Nanobody designs against a Sel1 repeat protein from Bacteroidota

Target sequence: MRKNKNFEKHKLYWLAFDHLKKSAYSGNPEGQYDYAQQFDSISFLGVNNPLYNPKKCIYWYTKSATGGYAEAYNNLADFYERGEGIRQDLKMSYELYKRGAELGSIRAKSNLEIFEKDINQGKYRL

Starting nanobody, numbered sequentially along the chain: QVQLVESGGGPVEAGGSLRLSCAASGRQKLYYYMAWFRQAPGKEREFLSVLNWKDGSTSIADSVKGRFTMSRDPAKITVYLQMNGLKPEDTAVYYCAANPLPLPFIPDEEEDYSDWGQGTQVTVSS

Structure prediction before any mutation:
Amino acid sequence: MRKNKNFEKHKLYWLAFDHLKKSAYSGNPEGQYDYAQQFDSISFLGVNNPLYNPKKCIYWYTKSATGGYAEAYNNLADFYERGEGIRQDLKMSYELYKRGAELGSIRAKSNLEIFEKDINQGKYRL
Amino acid sequence: QVQLVESGGGPVEAGGSLRLSCAASGRQKLYYYMAWFRQAPGKEREFLSVLNWKDGSTSIADSVKGRFTMSRDPAKITVYLQMNGLKPEDTAVYYCAANPLPLPFIPDEEEDYSDWGQGTQVTVSS
């Protein structure tokens, strides 16, 4: 609480949050992805995300992915892989990583390679 | 939690060059910003540069502008710091950092970052 710049950055973040919310509700897939990120476990300004909500992440990543935004498949696949906010489903996770990679997500391609290693090493069964 | 792994540090003579790399390992989510910081003995971490993953744009701290350049590998989650004209005062541990949020400001402070690498030592001798 001692940093004036941190207060200003929180104010700017909340103004941007309202913009992202409008973009998401208008049906913009990139906006839906960016809005979903606001509820993800990612740290913000050196603290854990107080808005963390895996069900909201899943909802908005699903909308974004349905609209064709490749990176949303990657992040949605992660929730299915871990079973957080939704029942674990490794088959769904695998298909979502594959679809994200097909659509050009570099992260989905990288995570798919790791997922396939986990299958080959017996950590996962589909 | 993703881990960031820096490499490419080591001893170098004054006037020399080094290229540092930072690669993400493990499961990953999309990072909007990746940055380089450094910490000399007895000093606070100093911001050096940041890259916006969506458009590839960079911002460089005035103290190293003209000598340091940040770039990315377009095929994988890796960023680079090209350091030219190295001086003994560049001796430090160099850190990679990442923030996944679509921030409405350039994240140029330590507290703006949620994920950190372990660091790589750069030692510049005369």

All structures and binding effects described here were computed, not measured.

Design 1. With arginine in place of Tyr32 in CDR1, the nanobody outperformed the starting sequence in silico. The tyrosine had made no steady contact with the target, whereas arginine formed a salt bridge with target Asp34. Pairing a long cation with this carboxylate probably explained the gain, and the design became the parent sequence.

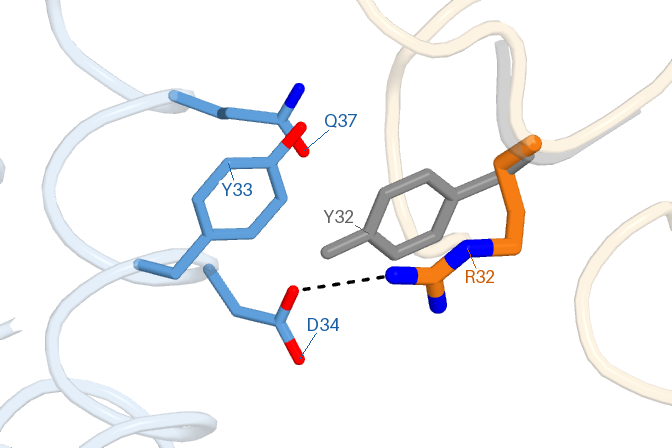
Arginine in place of Tyr32 near target Tyr33, Asp34 and Gln37, with the old side chain gray, the new one orange and target residues blue. Here and below, any dashes link polar atoms that lie close in one sampled model; only those that persist from model to model count as bonds in the text.

Design 2. Asparagine in place of Arg32, together with aspartate in place of Lys54 in CDR2, was computed to be unfavorable. Arg32 and Lys54 had formed salt bridges with target Asp34 and Glu30, respectively. Asn32 only grazed target Gln37, and Asp54 set a negative charge beside Glu30. Either change could have hurt at this acidic patch, and neither was kept.

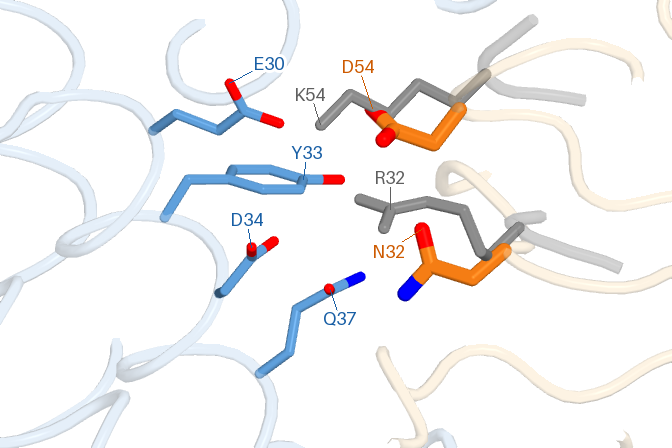
Asparagine in place of Arg32 and aspartate in place of Lys54, with target Glu30, Tyr33, Asp34 and Gln37.

Design 3. Arginine in place of Gly26 and tyrosine in place of Gln28 in CDR1, plus leucine in place of Pro102 in CDR3, weakened the modelled interaction. Arg26 gained salt bridges with target Glu81 and Asp118. However, Tyr28 lost the glutamine's backbone hydrogen bonds to target Asn74 and Asn111 and most of its packing on Arg107, while Leu102 barely reached target Asp34, against which proline had rested. These losses may have outweighed the new charge pairs, and the parent sequence stayed.

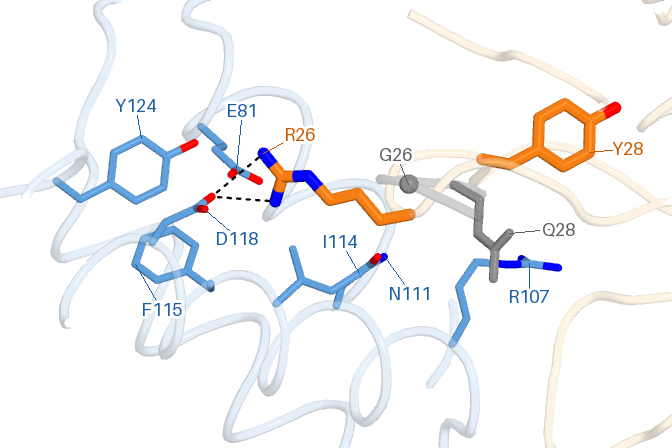
Tyrosine in place of Gln28 and arginine in place of Gly26, with target residues including Glu81, Arg107, Asn111 and Asp118.

Design 4. Aspartate in place of Glu109 in CDR3 left the modelled interaction about the same. Glutamate had paired with target Lys5 and Lys9, and the shorter aspartate paired with Arg2 and Lys5. This basic helix seemed to offer either acid a choice of partners. The mutation was not adopted here.

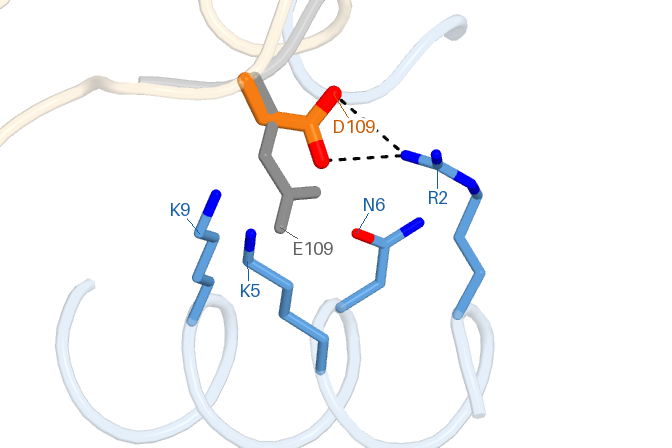
Aspartate in place of Glu109, with target Arg2, Lys5, Asn6 and Lys9.

Design 5. Combining lysine in place of Arg32 with aspartate in place of Glu109 gave a design that underperformed in silico and was set aside. Lys32 preserved the salt bridge with target Asp34, but Asp109 now only brushed target Asn6 and Lys9. Because the aspartate alone had been neutral, suspicion fell on lysine, which offers fewer hydrogen-bonding options than arginine, although its contacts showed no clear defect.

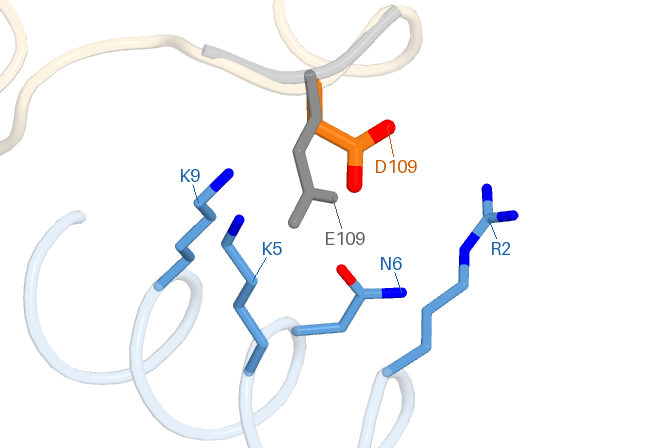
Aspartate in place of Glu109, shown beside target Arg2, Lys5, Asn6 and Lys9.

Design 6. The modelled interaction got weaker with glutamine in place of Glu109. The salt bridges to target Lys5 and Lys9 disappeared, leaving marginal contact with Arg2 and Lys9. Since glutamine keeps the length of glutamate and aspartate had been tolerated, charge appeared to matter more than reach. The parent sequence was retained.

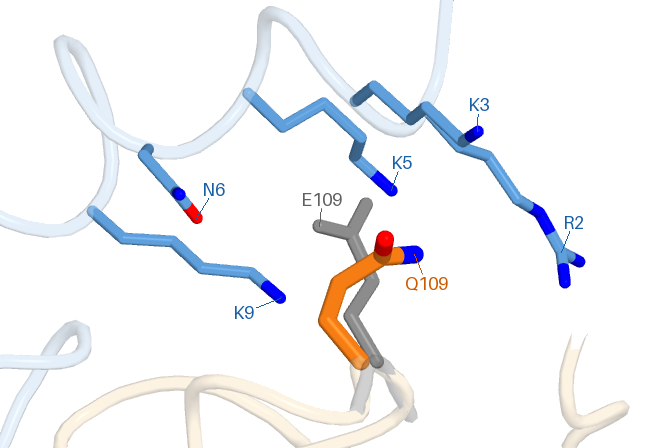
Glutamine in place of Glu109, with target Arg2, Lys3, Lys5, Asn6 and Lys9.

Design 7. Aspartate in place of Lys29 in CDR1, with tyrosine in place of Arg32, was computed to be strongly unfavorable and was dropped. The binder could no longer be placed reliably on the target, so the new contacts were unknown. Restoring tyrosine removed the side chain that had paired with target Asp34, but the starting sequence had managed without it. The charge reversal therefore probably contributed, even though Lys29 had only lightly touched target Asn75 and Arg107.

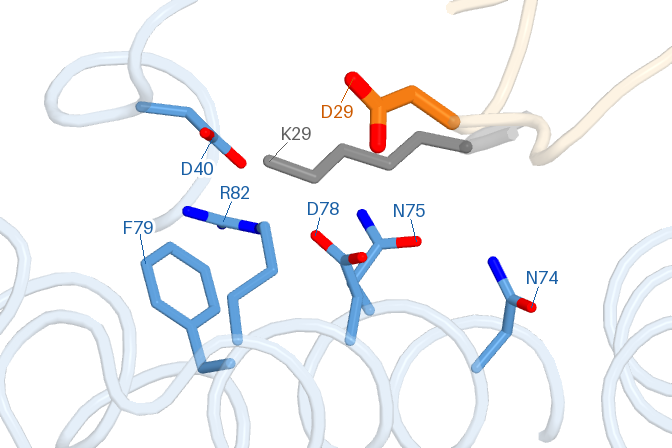
Aspartate in place of Lys29, with target residues including Asp40, Asn75, Asp78 and Arg82.

Design 8. Glutamine in place of Tyr31 in CDR1, with glutamine in place of Asn99 and leucine in place of Pro104 in CDR3, made the modelled interaction much stronger. Gln31 gave up a faint contact with target Arg107, and Gln99 skimmed target Ile42, Ser43 and Phe44, where asparagine had skimmed only Phe44. Leu104 kept the proline's packing on target Leu12 and Ala16 and added Leu15. Fuller coverage of this hydrophobic helix face was a plausible cause, though no mutation was isolated. All three entered the parent sequence.

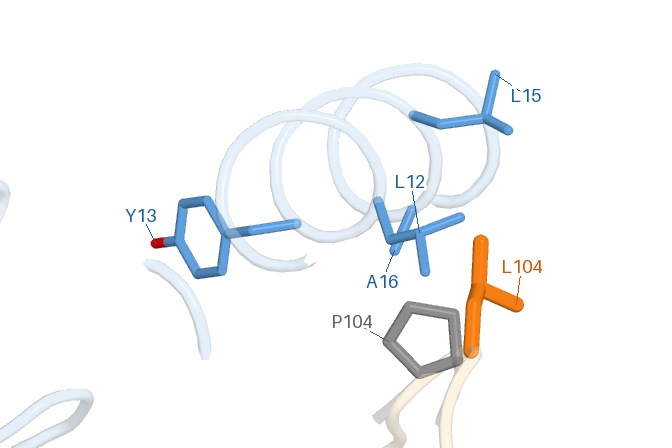
Leucine in place of Pro104, with target Leu12, Tyr13, Leu15 and Ala16.

Design 9. With tryptophan in place of Asp112 in CDR3, the design underperformed by a wide margin in silico. The ring lay against target Lys9 and Leu45, but the salt bridge to Lys9 was gone. Binder Leu103 and Leu104 also lost their packing on target Phe44 and Leu12, respectively, suggesting that the bulky residue disturbed the loop. Asp112 was kept.

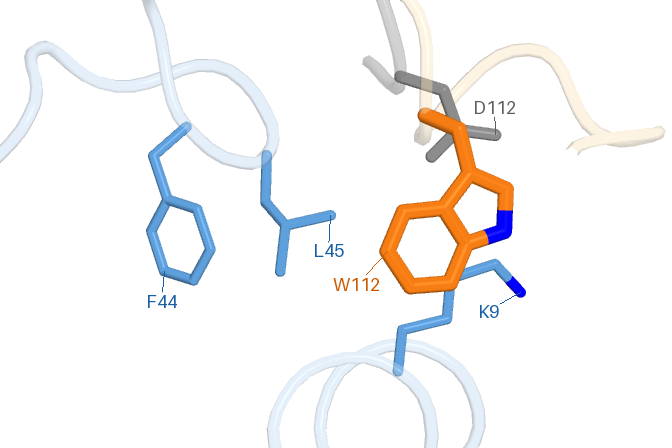
Tryptophan in place of Asp112, with target Lys9, Phe44 and Leu45.

Design 10. Lysine in place of Leu104 was computed to be highly unfavorable. Of the leucine's partners on the target, Leu12, Leu15 and Ala16, only Ala16 remained. A charged, flexible side chain presumably covered this nonpolar surface poorly, so leucine stayed.

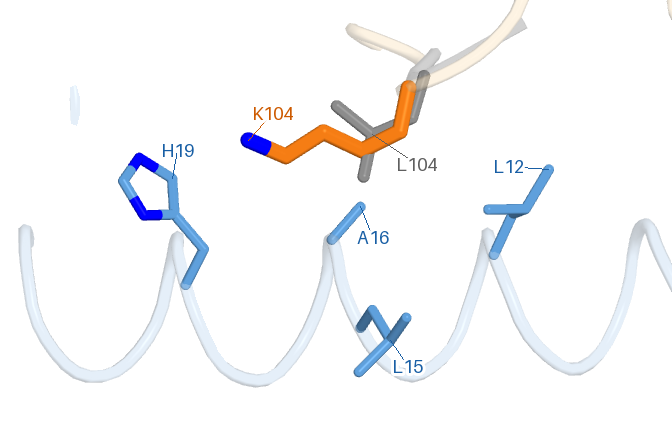
Lysine in place of Leu104, with target Leu12, Leu15, Ala16 and His19.

Design 11. Serine in place of Leu101 in CDR3 greatly weakened the modelled interaction and was not carried forward. Leucine had packed against target Gln37 and Ile42, whereas serine hardly touched Gln37 and Gln38. Binder Phe105 also lost target Phe44, and binder Glu111 lost its backbone hydrogen bond and packing with target Leu45. The small polar residue probably left a gap that loosened the surrounding loop.

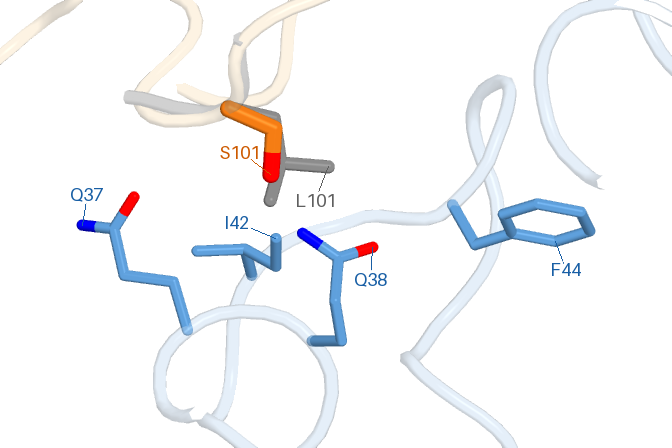
Serine in place of Leu101, with target Gln37, Gln38, Ile42 and Phe44.

Design 12. Valine in place of Pro102, paired with aspartate in place of Glu109, outperformed the parent sequence in silico. Valine rested against target Asp34 as proline had, and Asp109 kept the salt bridge to target Lys9 but lost Lys5. These contacts did not explain the gain. The aspartate's neutrality in an earlier background hinted that valine was responsible, and both mutations were carried forward.

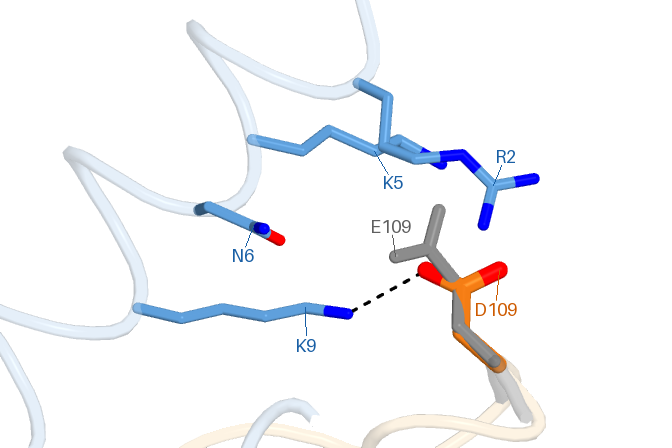
Aspartate in place of Glu109, drawn with target Arg2, Lys5, Asn6 and Lys9.

Design 13. Valine in place of Arg27 in CDR1, glutamine in place of Lys29 and glutamine in place of Asp112 together underperformed severely in silico. No dependable binding arrangement emerged. Arg27 had paired with target Glu81 and Asp118 and packed on Asn111 and Ile114, Asp112 had paired with target Lys9, and Lys29 had made only glancing contacts. Removing charge pairs from both loops was the likely cause, but the individual effects could not be separated. None of the mutations was kept.

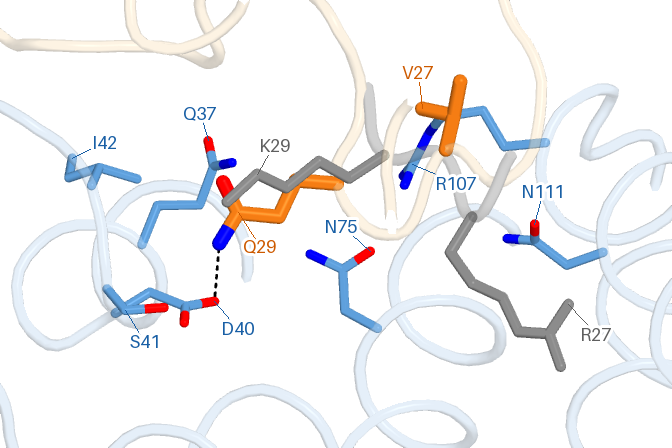
Valine in place of Arg27 and glutamine in place of Lys29, with target residues including Ile42, Asn75, Arg107 and Asn111.

Design 14. The modelled interaction became far weaker with tyrosine in place of Leu101. The tyrosine itself made more contacts, packing on target Gln37, Gln38 and Phe44 and hydrogen bonding to the Ile42 backbone. Its neighbors fared worse: binder Gln99 and Pro100 lost hydrogen bonds to target Ser43 and Gln37, respectively, and binder Phe105 lost target Phe44. The ring seemed too large to fit without shifting the loop, and the parent sequence was unchanged.

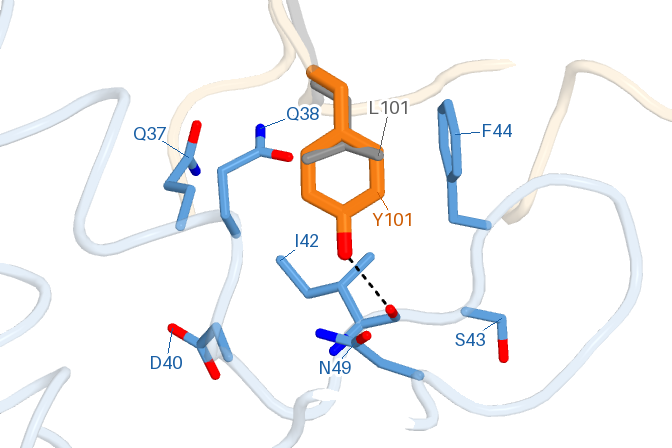
Tyrosine in place of Leu101, with target residues including Gln37, Gln38, Ile42 and Phe44.

Design 15. Phenylalanine in place of Leu101, with methionine in place of Leu104, was computed to be very unfavorable. Phe101 traded target Gln37 and Ile42 for Tyr13, Gln38 and Phe44, while Met104 held target Leu15 and Ala16 but lost Leu12. Binder Gln99, Pro100 and Phe105 lost the same contacts as with tyrosine, again suggesting a poorly fitting ring, although methionine may have contributed. Both leucines were retained.

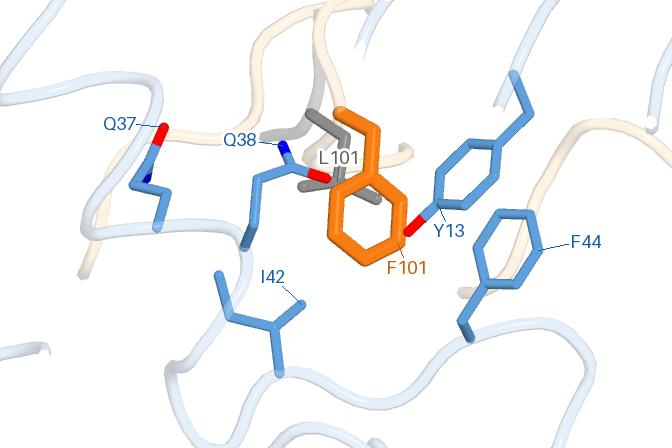
Phenylalanine in place of Leu101, with target Tyr13, Gln37, Gln38, Ile42 and Phe44.

The best design overall was design 12, which far outperformed the starting nanobody in silico and had a confidently predicted interface. It carried Gln31, Arg32, Gln99, Val102, Leu104 and Asp109 as its changes from the start.

Final sequence: QVQLVESGGGPVEAGGSLRLSCAASGRQKLQRYMAWFRQAPGKEREFLSVLNWKDGSTSIADSVKGRFTMSRDPAKITVYLQMNGLKPEDTAVYYCAAQPLVLLFIPDDEEDYSDWGQGTQVTVSS

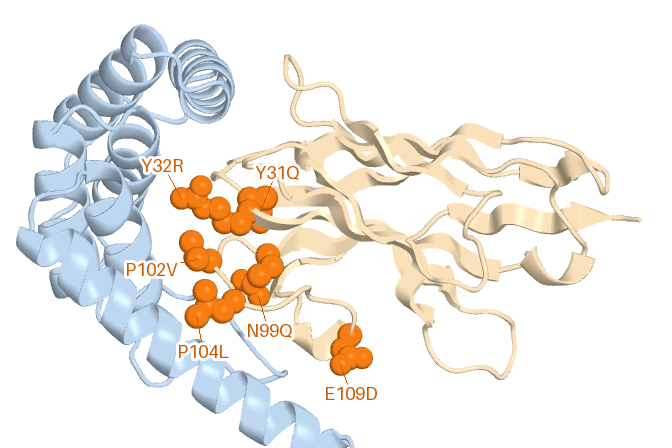
The whole final complex, with the target pale blue, the binder pale orange and side chains that differ from the start as orange spheres.

The predictions favored a nonpolar CDR3 center flanked by complementary charges. Leucine was the preferred side chain at binder position 101, against target Gln37 and Ile42, and at 104, against target Leu12, Leu15 and Ala16. Val102 rested on target Asp34, and binder Leu103 and Phe105 covered target Phe44. Acids at binder positions 109 and 112 suited target Lys9, while binder Glu111 paired with target Arg2.

The target's acidic patches favored cations: binder Arg32 for Glu30 and Asp34, and, on less direct evidence, Lys54 for Glu30 and Arg27 for Glu81 and Asp118. Binder Gln28, Gln99, Pro100 and Glu111 supplied hydrogen bonds involving backbone atoms that appeared worth preserving.

The predictions argued against serine or an aromatic ring at binder position 101, lysine at 104, a neutral amide at 109 and tryptophan at 112. Acids at 29 or 54 appeared only in unfavorable combinations. Extra contacts at one residue were no advantage in the models when its neighbors lost theirs.